Minibinder variants against a putative restriction endonuclease domain-containing protein

The target was a bacterial putative restriction endonuclease domain-containing protein.

Target sequence: MGRARTAAAPMPYERLMALPDNLVGEIVDGELYARPRPAGPRALVERSLDIELGGPFDKGRGGPGGWWILPEPELHFVRDVEVVVPDLAGWRRERMPAVPEDHRFEVVPDWVCEILSPNTAKKDRAIKLPLYARRGVGHAWLVDPQARILEGFELRDGSWLLLGIFKDDDPVRLAPFDAVAFSLAELWT

Starting binder sequence: SRKELEEALDDTQKQLIRLKEIYNKYYAPPDDELTEDDQNIKKFYKKQMKLWKEEIKSLKAQLGL

Here is the predicted structure of the unmutated complex.
Amino acid sequence: MGRARTAAAPMPYERLMALPDNLVGEIVDGELYARPRPAGPRALVERSLDIELGGPFDKGRGGPGGWWILPEPELHFVRDVEVVVPDLAGWRRERMPAVPEDHRFEVVPDWVCEILSPNTAKKDRAIKLPLYARRGVGHAWLVDPQARILEGFELRDGSWLLLGIFKDDDPVRLAPFDAVAFSLAELWT
Amino acid sequence: SRKELEEALDDTQKQLIRLKEIYNKYYAPPDDELTEDDQNIKKFYKKQMKLWKEEIKSLKAQLGL
């Protein structure tokens, strides 16, 4: 009779894939998390960031191009083992020359954005933001539509540096997208 | 230049005010009233406040204030 190994298997990706269509699954430190698909004010922020960043940085319209800016990519920091779905993520095209043909994004993004809600803010700040640092994501933005705040972070020597906090209708010129500016007010309507 | 220093001081002072608002809203309770995860977030914000307070002090010194 063989000796049982006590190493816990990671939360299987099959359980994540089995979630109902209205839930988004994430796996962090072996724990499966599920949340509703976003609606309302979160959708406005996501749409507006696609407009304000996607044009200049993904499409090169009014800006330098050179990025993929994608909503809700399924990131695999460890394939099928450590899986998160940020609200948006960005890659320099030289680091990811083509978008993957399947749904798994295994290239670490250069930028992520999380749009906070009362039910997700703790996880985003306490779990996902440190995870992004450990995995080498260069920049992170946190957007709170209720407070009308954007926080920008840059990874420096394995730790986050808070670059700035923008509120209400502030002009935003913020790394890594500081080649252009936009009004923060665009995110709320 | 002096103009650049004055703008940096004004910007950093505004940032500190906004950071204090976030801190006071969510993380002002004593540590024993916060979860471990909230305590880690609180430490991060306290560190950032200290860094910006130090930057303000440095900018004021450079401006002779």
């Amino acid at each position: 009779m063989g000796r049982a190994r006590t190493a816990a298997a990671p939360m299987p990706y099959e359980r994540l894939m089995a979630l109902p269509d209205n839930l988004v699954g994430e796996i962090v430190d072996g724990e499966l998390y599920a949340r509703p698909r976003p609606a309302g004010p979160r959708a406005l922020v996501e749409r507006s960031l696609d407009i304000e960043l996607g044009g200049p940085f993904d499409k090169g319209r009014g800006g330098p191009g050179g990025w993929w800016i994608l909503p809700e990519p399924e990131l695999h920091f460890v394939r099928d083992v450590e899986v998160v779905v940020p609200d948006l993520a960005g890659w320099r095209r030289e680091r990811m020359p083509a978008v993957p043909e399947d749904h798994r994004f295994e290239v670490v993004p250069d930028w992520v954005c999380e749009i906070l809600s009362p039910n997700t803010a703790k996880k985003d700040r306490a779990i996902k933001l440190p995870l992004y640092a450990r995995r080498g994501v260069g920049h992170a933005w946190l957007v709170d539509p209720q407070a009308r705040i954007l926080e920008g972070f840059e990874l420096r020597d394995g730790s986050w540096l808070l670059l700035g906090i923008f509120k209400d209708d502030d002009p935003v010129r913020l790394a890594p997208f500081d080649a252009v500016a936009f009004s923060l007010a665009e995110l709320w309507t | 230049s002096r103009k650049e220093l004055e703008e940096a001081l004004d910007d950093t002072q505004k940032q500190l005010i906004r950071l204090k608002e976030i801190y006071n809203k969510y993380y002002a309770p004593p540590d024993d009233e916060l979860t471990e995860d909230d305590q880690n977030i609180k430490k991060f914000y306290k560190k950032q406040m200290k860094l910006w307070k130090e930057e303000i002090k440095s900018l004021k010194a450079q401006l002779g204030l």

All structures and binding outcomes here came from computed predictions of the interface, and none was measured.

1. D11Q replaced an aspartate on the binder's first helix that had no steady contact with the target. Computed binding went up relative to the starting design, and the replacement was kept. Q11 made no lasting contact either, so the contacts did not explain the gain.

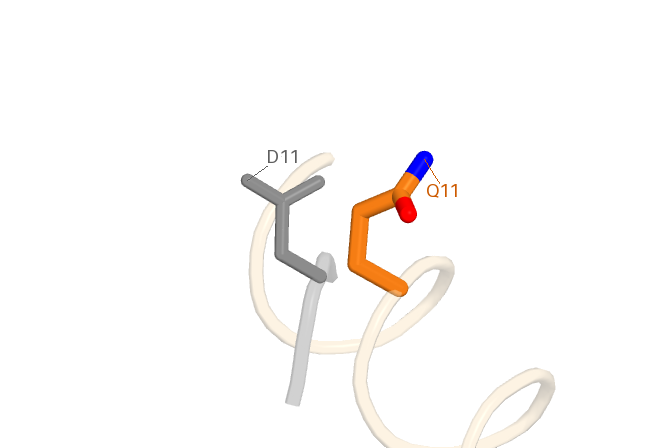
Close-up of D11Q, with the old side chain in gray and the new one in orange; target residues, blue in close-ups, are too distant to appear here. Dashes in these pictures mark polar contacts in a single prediction; the text follows the consensus of the predictions, so the two can differ.

2. Y26F removed the hydroxyl from a first-helix tyrosine that rested against target A121 and R125. Predicted binding fell sharply, and Y26 stayed. The variant could not be placed on the target with confidence. Since phenylalanine retains the ring, the hydroxyl probably mattered, although no hydrogen bond from it to the target had been seen.

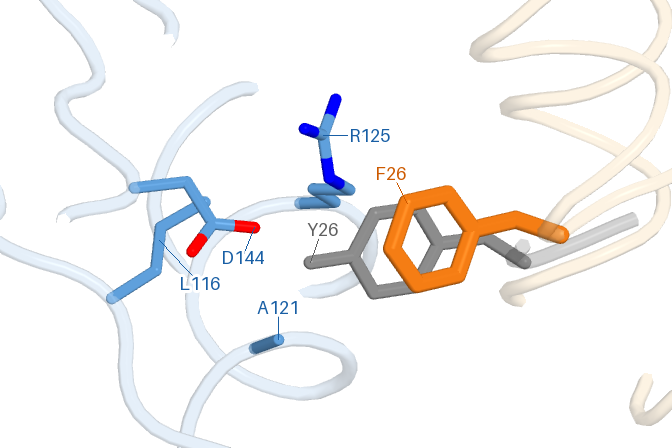
Y26F is shown with target L116, A121, R125 and D144.

3. E55R reversed the charge at a second-helix position that did not consistently touch the target. It was predicted to boost binding and became part of the best design so far. R55 found no steady partner, and binder W52 lost its packing against target L162 and I165. These contacts offered no clear reason for the improvement.

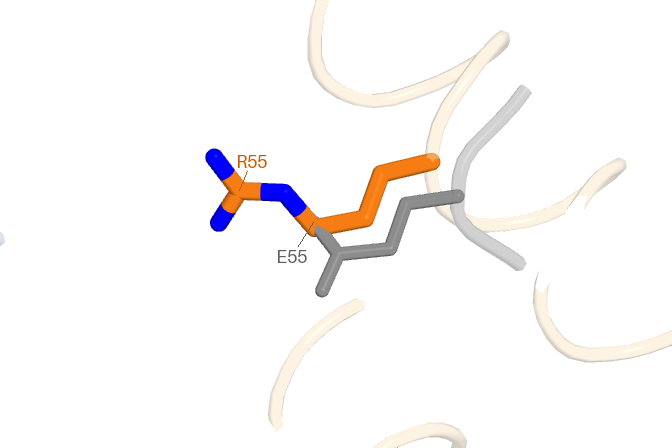
Close-up of E55R, with no target residue near enough to be drawn.

4. Q15S and D37P were made together. On the first helix, Q15 had lain against target G164 and I165 and hydrogen-bonded to the I165 backbone; on the second, D37 had touched target A126. Computed binding rose, and both replacements were carried forward. S15 kept the backbone bond with a shorter side chain, while P37 reached target I127 as well as A126. Binder Q11 now bonded to the target's I165 backbone and touched F166, and binder Y45 settled against target R125. Binder I22 lost contact with target I165, and binder K25 lost a salt bridge to target D144. The smaller serine may have let the first helix fit the target strand better, but neither replacement could be credited alone.

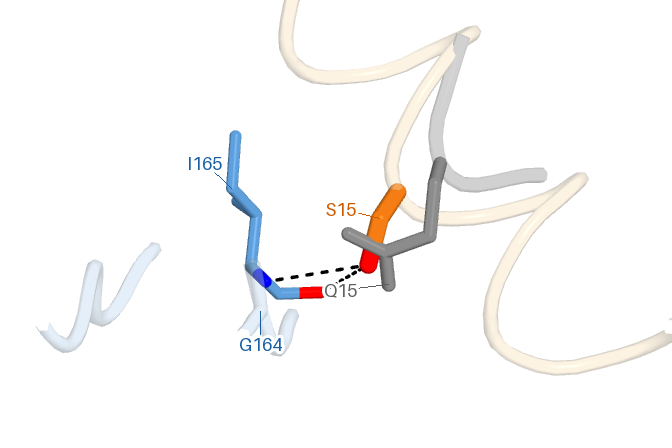
Q15S is shown beside target G164 and I165.

5. W52F put a smaller aromatic ring on the second helix, where tryptophan by then covered target L162, L163 and G164. The variant was predicted to bind better and became the best design so far. F52 touched only L162, but binder Q48 gained a hydrogen bond to that residue's backbone. Binder S15 also met target G164, while binder P37 left target I127. The smaller ring perhaps allowed its neighbors closer to the strand while preserving a hydrophobic contact.

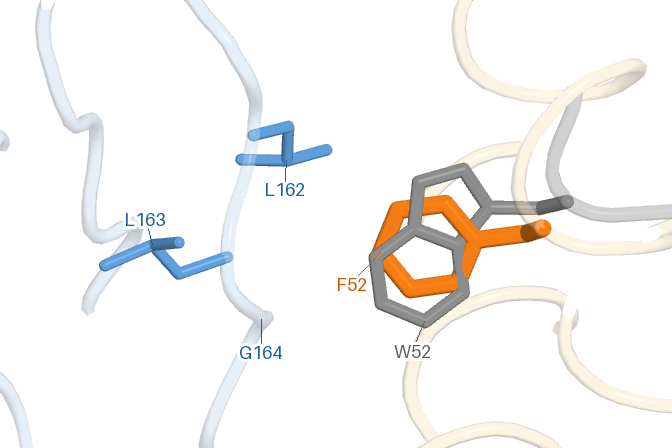
W52F is shown with target L162, L163 and G164.

6. R18A and I22F changed two first-helix positions. R18 had hydrogen-bonded to the target's I165 backbone, lain along I165 and K167, and formed a salt bridge with D170, while binder I22 had touched target E151. The pair was predicted to diminish binding and was dropped. A18 retained only the packing against I165, F22 leaned on target R125 instead of E151, and binder Q11 lost its backbone bond. Losing the arginine's polar contacts was a plausible cause, though its effect was not separated from that of I22F.

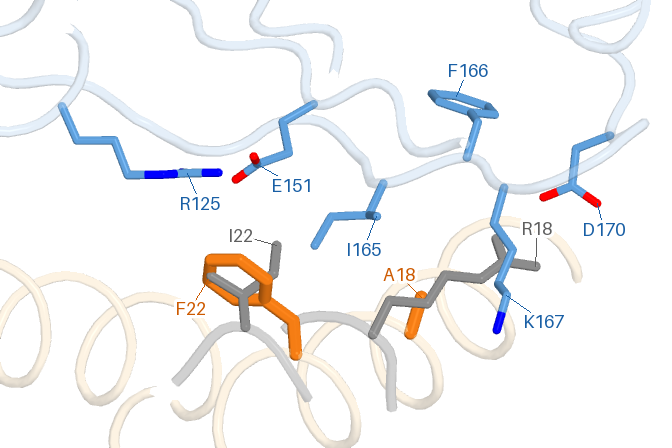
R18A and I22F are shown with target R125, E151, I165, F166, K167 and D170.

7. F44R and Q48Y altered adjacent turns of the second helix. F44 had sat against target F153 and W160, and Q48 had touched target L162 and hydrogen-bonded to its backbone. Computed binding went down steeply, so neither replacement was kept. The binder adopted a different pose, in which R44 formed a salt bridge with target E151 but pressed against the like-charged target R125. Y48 hydrogen-bonded to target R125 and E151 and touched E151, L162 and I165. These new contacts apparently could not make up for the original aromatic packing and backbone bond.

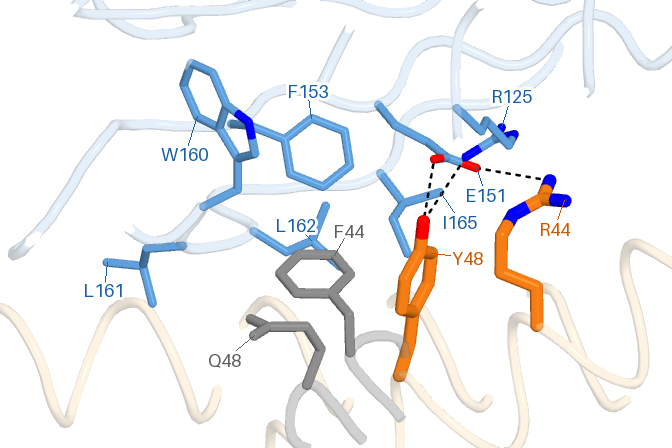
F44R and Q48Y are shown with target R125, E151, F153, W160, L161, L162 and I165.

8. Q48Y was next made alone, again removing the glutamine that bonded to the backbone of target L162. It was predicted to diminish binding greatly, and Q48 was retained. No reliable pose emerged. Tyrosine was probably unable to reproduce the fit of the slimmer amide against the strand. This replacement was therefore enough for a large predicted loss, while the separate effect of F44R remained unknown.

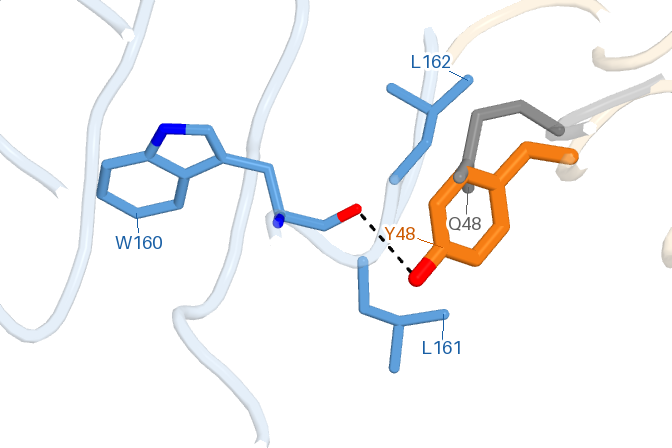
Q48Y is shown beside target W160, L161 and L162.

9. Y45R replaced a second-helix tyrosine that hydrogen-bonded to target R125 and E151 and also rested on R125. Computed binding declined, leaving the best design so far unchanged. R45 paired with E151 in a salt bridge but brought a positive charge close to R125. Packing was lost between binder I41 and target A126 and between binder F44 and target W160, as was the backbone bond from binder Q48. A neutral hydroxyl, able to both donate and accept hydrogen bonds, likely suited this oppositely charged pair better.

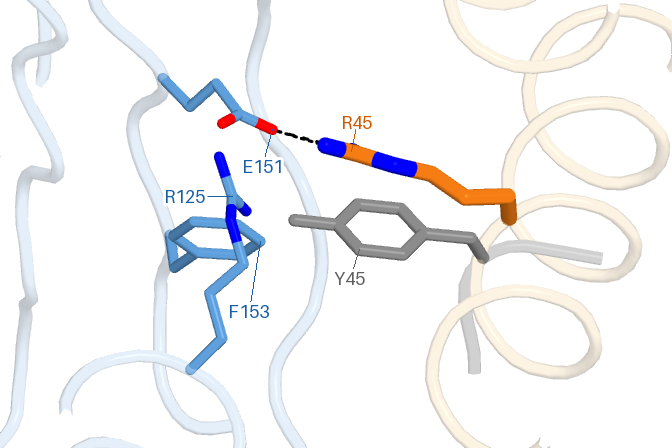
Y45R is shown with target R125, E151 and F153.

10. Q48A cut back to a methyl group the side chain that lay against target L162 and bonded to its backbone. A large drop in predicted binding followed, and the variant was set aside. Its position on the target was uncertain. With both a larger and a smaller residue faring badly here, the glutamine's particular reach and hydrogen-bonding amide seemed to be what counted.

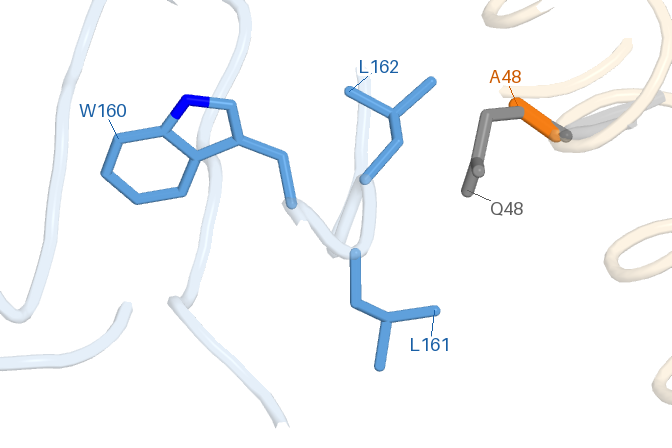
Q48A is overlaid on the earlier design's pose, with target W160, L161 and L162.

11. L19A shortened a first-helix leucine that contacted target L162 and I165. Computed binding went up, and the alanine was carried forward. A19 only grazed I165, but binder F52 gained contact with target L163, and binder R55 hydrogen-bonded to the L163 backbone. Binder I41 lost its contact with target A126. Removing bulk may have let the second helix lie more snugly along the strand, outweighing the leucine's own packing.

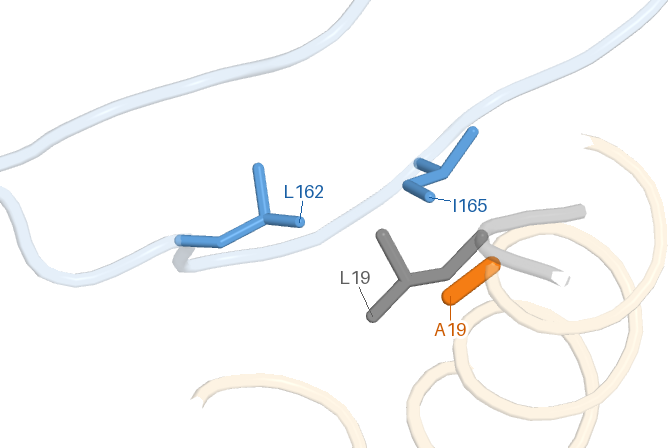
L19A is shown beside target L162 and I165.

12. S15K and A19L lengthened two first-helix side chains. S15 had nestled against target G164 and I165 and bonded to the I165 backbone, whereas A19 had scarcely reached I165. Together they were predicted to diminish binding severely, and both were discarded. The complex could not be modelled with confidence. Variant 5 had tolerated L19 and differed from this one only at position 15, which pointed to lysine as the main cause. Its long, charged side chain probably fitted poorly where neutral serine and glutamine had each bonded to the backbone.

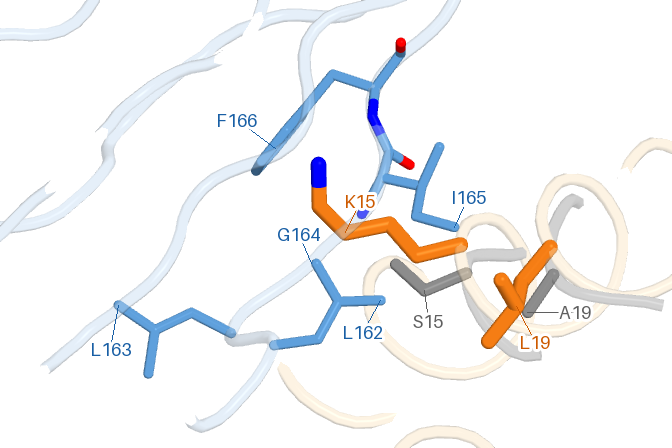
S15K and A19L are overlaid on the earlier design's pose, with target L162, L163, G164, I165 and F166.

13. F44Y added a hydroxyl to the second-helix ring that lay against target F153 and W160. Computed binding went down, so phenylalanine stayed. Y44 still touched F153 and made hydrogen bonds to the target backbone at W160 and L162, but it no longer packed against W160. The salt bridge between binder D38 and target K122 also disappeared. The new bonds presumably did not repay the lost contacts and the cost of taking a hydroxyl out of water.

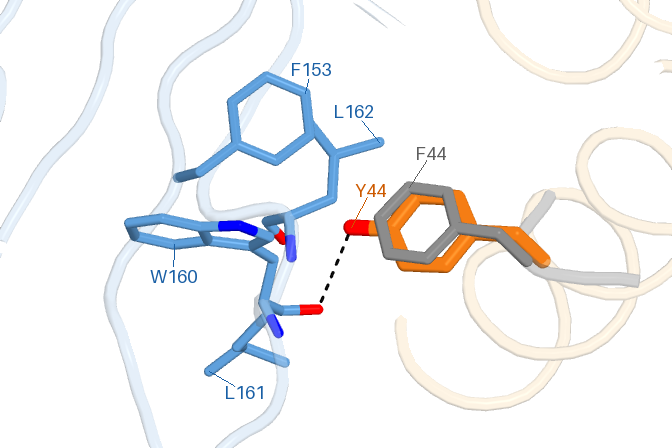
F44Y is shown with target F153, W160, L161 and L162.

14. F52Q put a polar amide in place of the second-helix ring that spanned target L162, L163 and G164. Predicted binding was far weaker, and F52 was retained. Q52 hydrogen-bonded to the L162 backbone, and binder I41 regained target A126. However, the ring's packing was gone, as were the bonds from binder R55 to the target backbone at L162 and L163. This stretch of strand appeared to favor a flat hydrophobic partner, which may also have held R55 within reach.

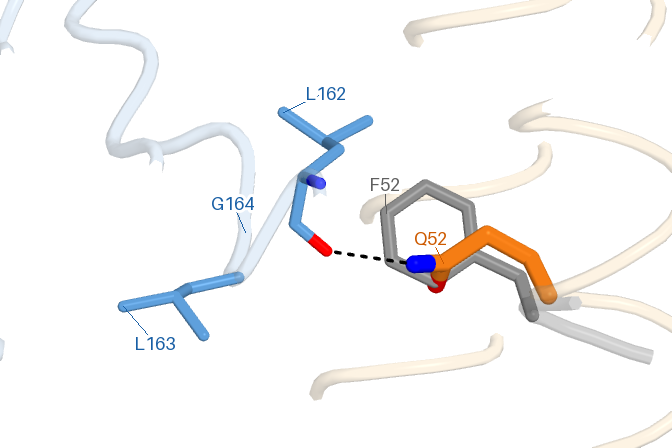
F52Q is shown beside target L162, L163 and G164.

15. Y45H exchanged the tyrosine that hydrogen-bonded to target R125 and E151 for a shorter polar ring. Computed binding fell far below that of the best design so far, and the replacement was not kept. No dependable pose was available to inspect. Histidine was possibly too short to bridge the two charged residues as the tyrosine hydroxyl had.

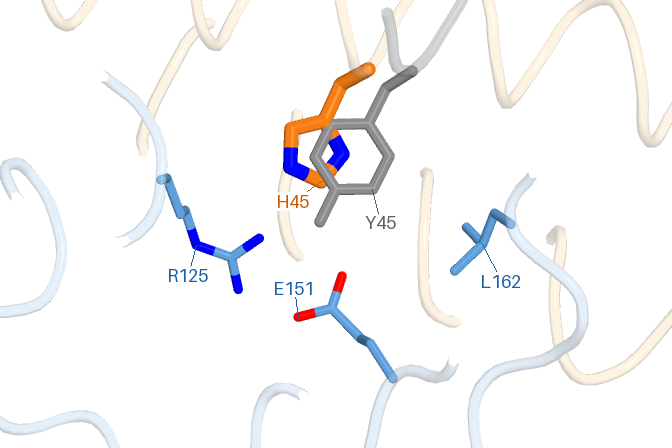
Y45H is shown with target R125, E151 and L162.

The best design overall was variant 11, which carried D11Q, Q15S, L19A, D37P, W52F and E55R. Its interface was confidently modelled, and its computed binding was far better than that of the starting design.

Final binder sequence: SRKELEEALDQTQKSLIRAKEIYNKYYAPPDDELTEPDQNIKKFYKKQMKLFKERIKSLKAQLGL

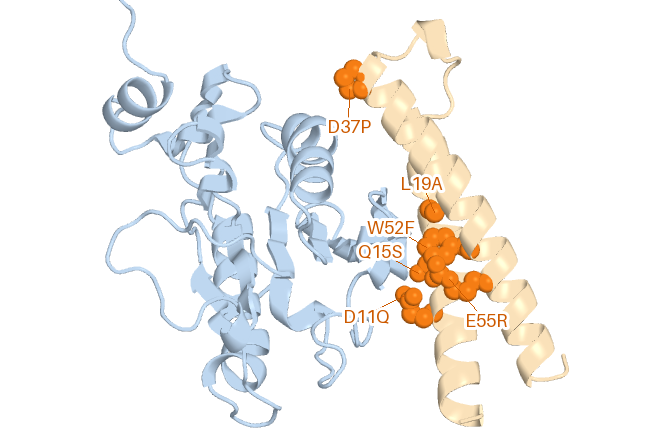
The whole final complex is shown with the target in pale blue, the binder in pale orange and the side chains that differ from the start as orange spheres.

The predictions favored a binder whose side chains hydrogen-bonded to the backbone of the target strand from L162 to I165. On the first helix, Q11, a small polar S15 and R18 all bonded to target I165, with the arginine also pairing with target D170. On the second, Q48 bonded to target L162, and R55 to both L162 and L163. Phenylalanines supplied hydrophobic packing, F44 against target F153 and W160 and F52 across target L162 to G164. Binder Y45 bridged target R125 and E151, while binder I41 rested on R125 and binder D38 paired with target K122.

The predictions also preferred alanine to leucine at binder position 19, phenylalanine to tryptophan at 52, and tyrosine to phenylalanine at 26. They argued against lysine at 15, tyrosine or alanine at 48, arginine or histidine at 45, and the combination of R18A with I22F. Trading aromatic packing for new hydrogen bonds at 44 or 52 also lowered computed binding.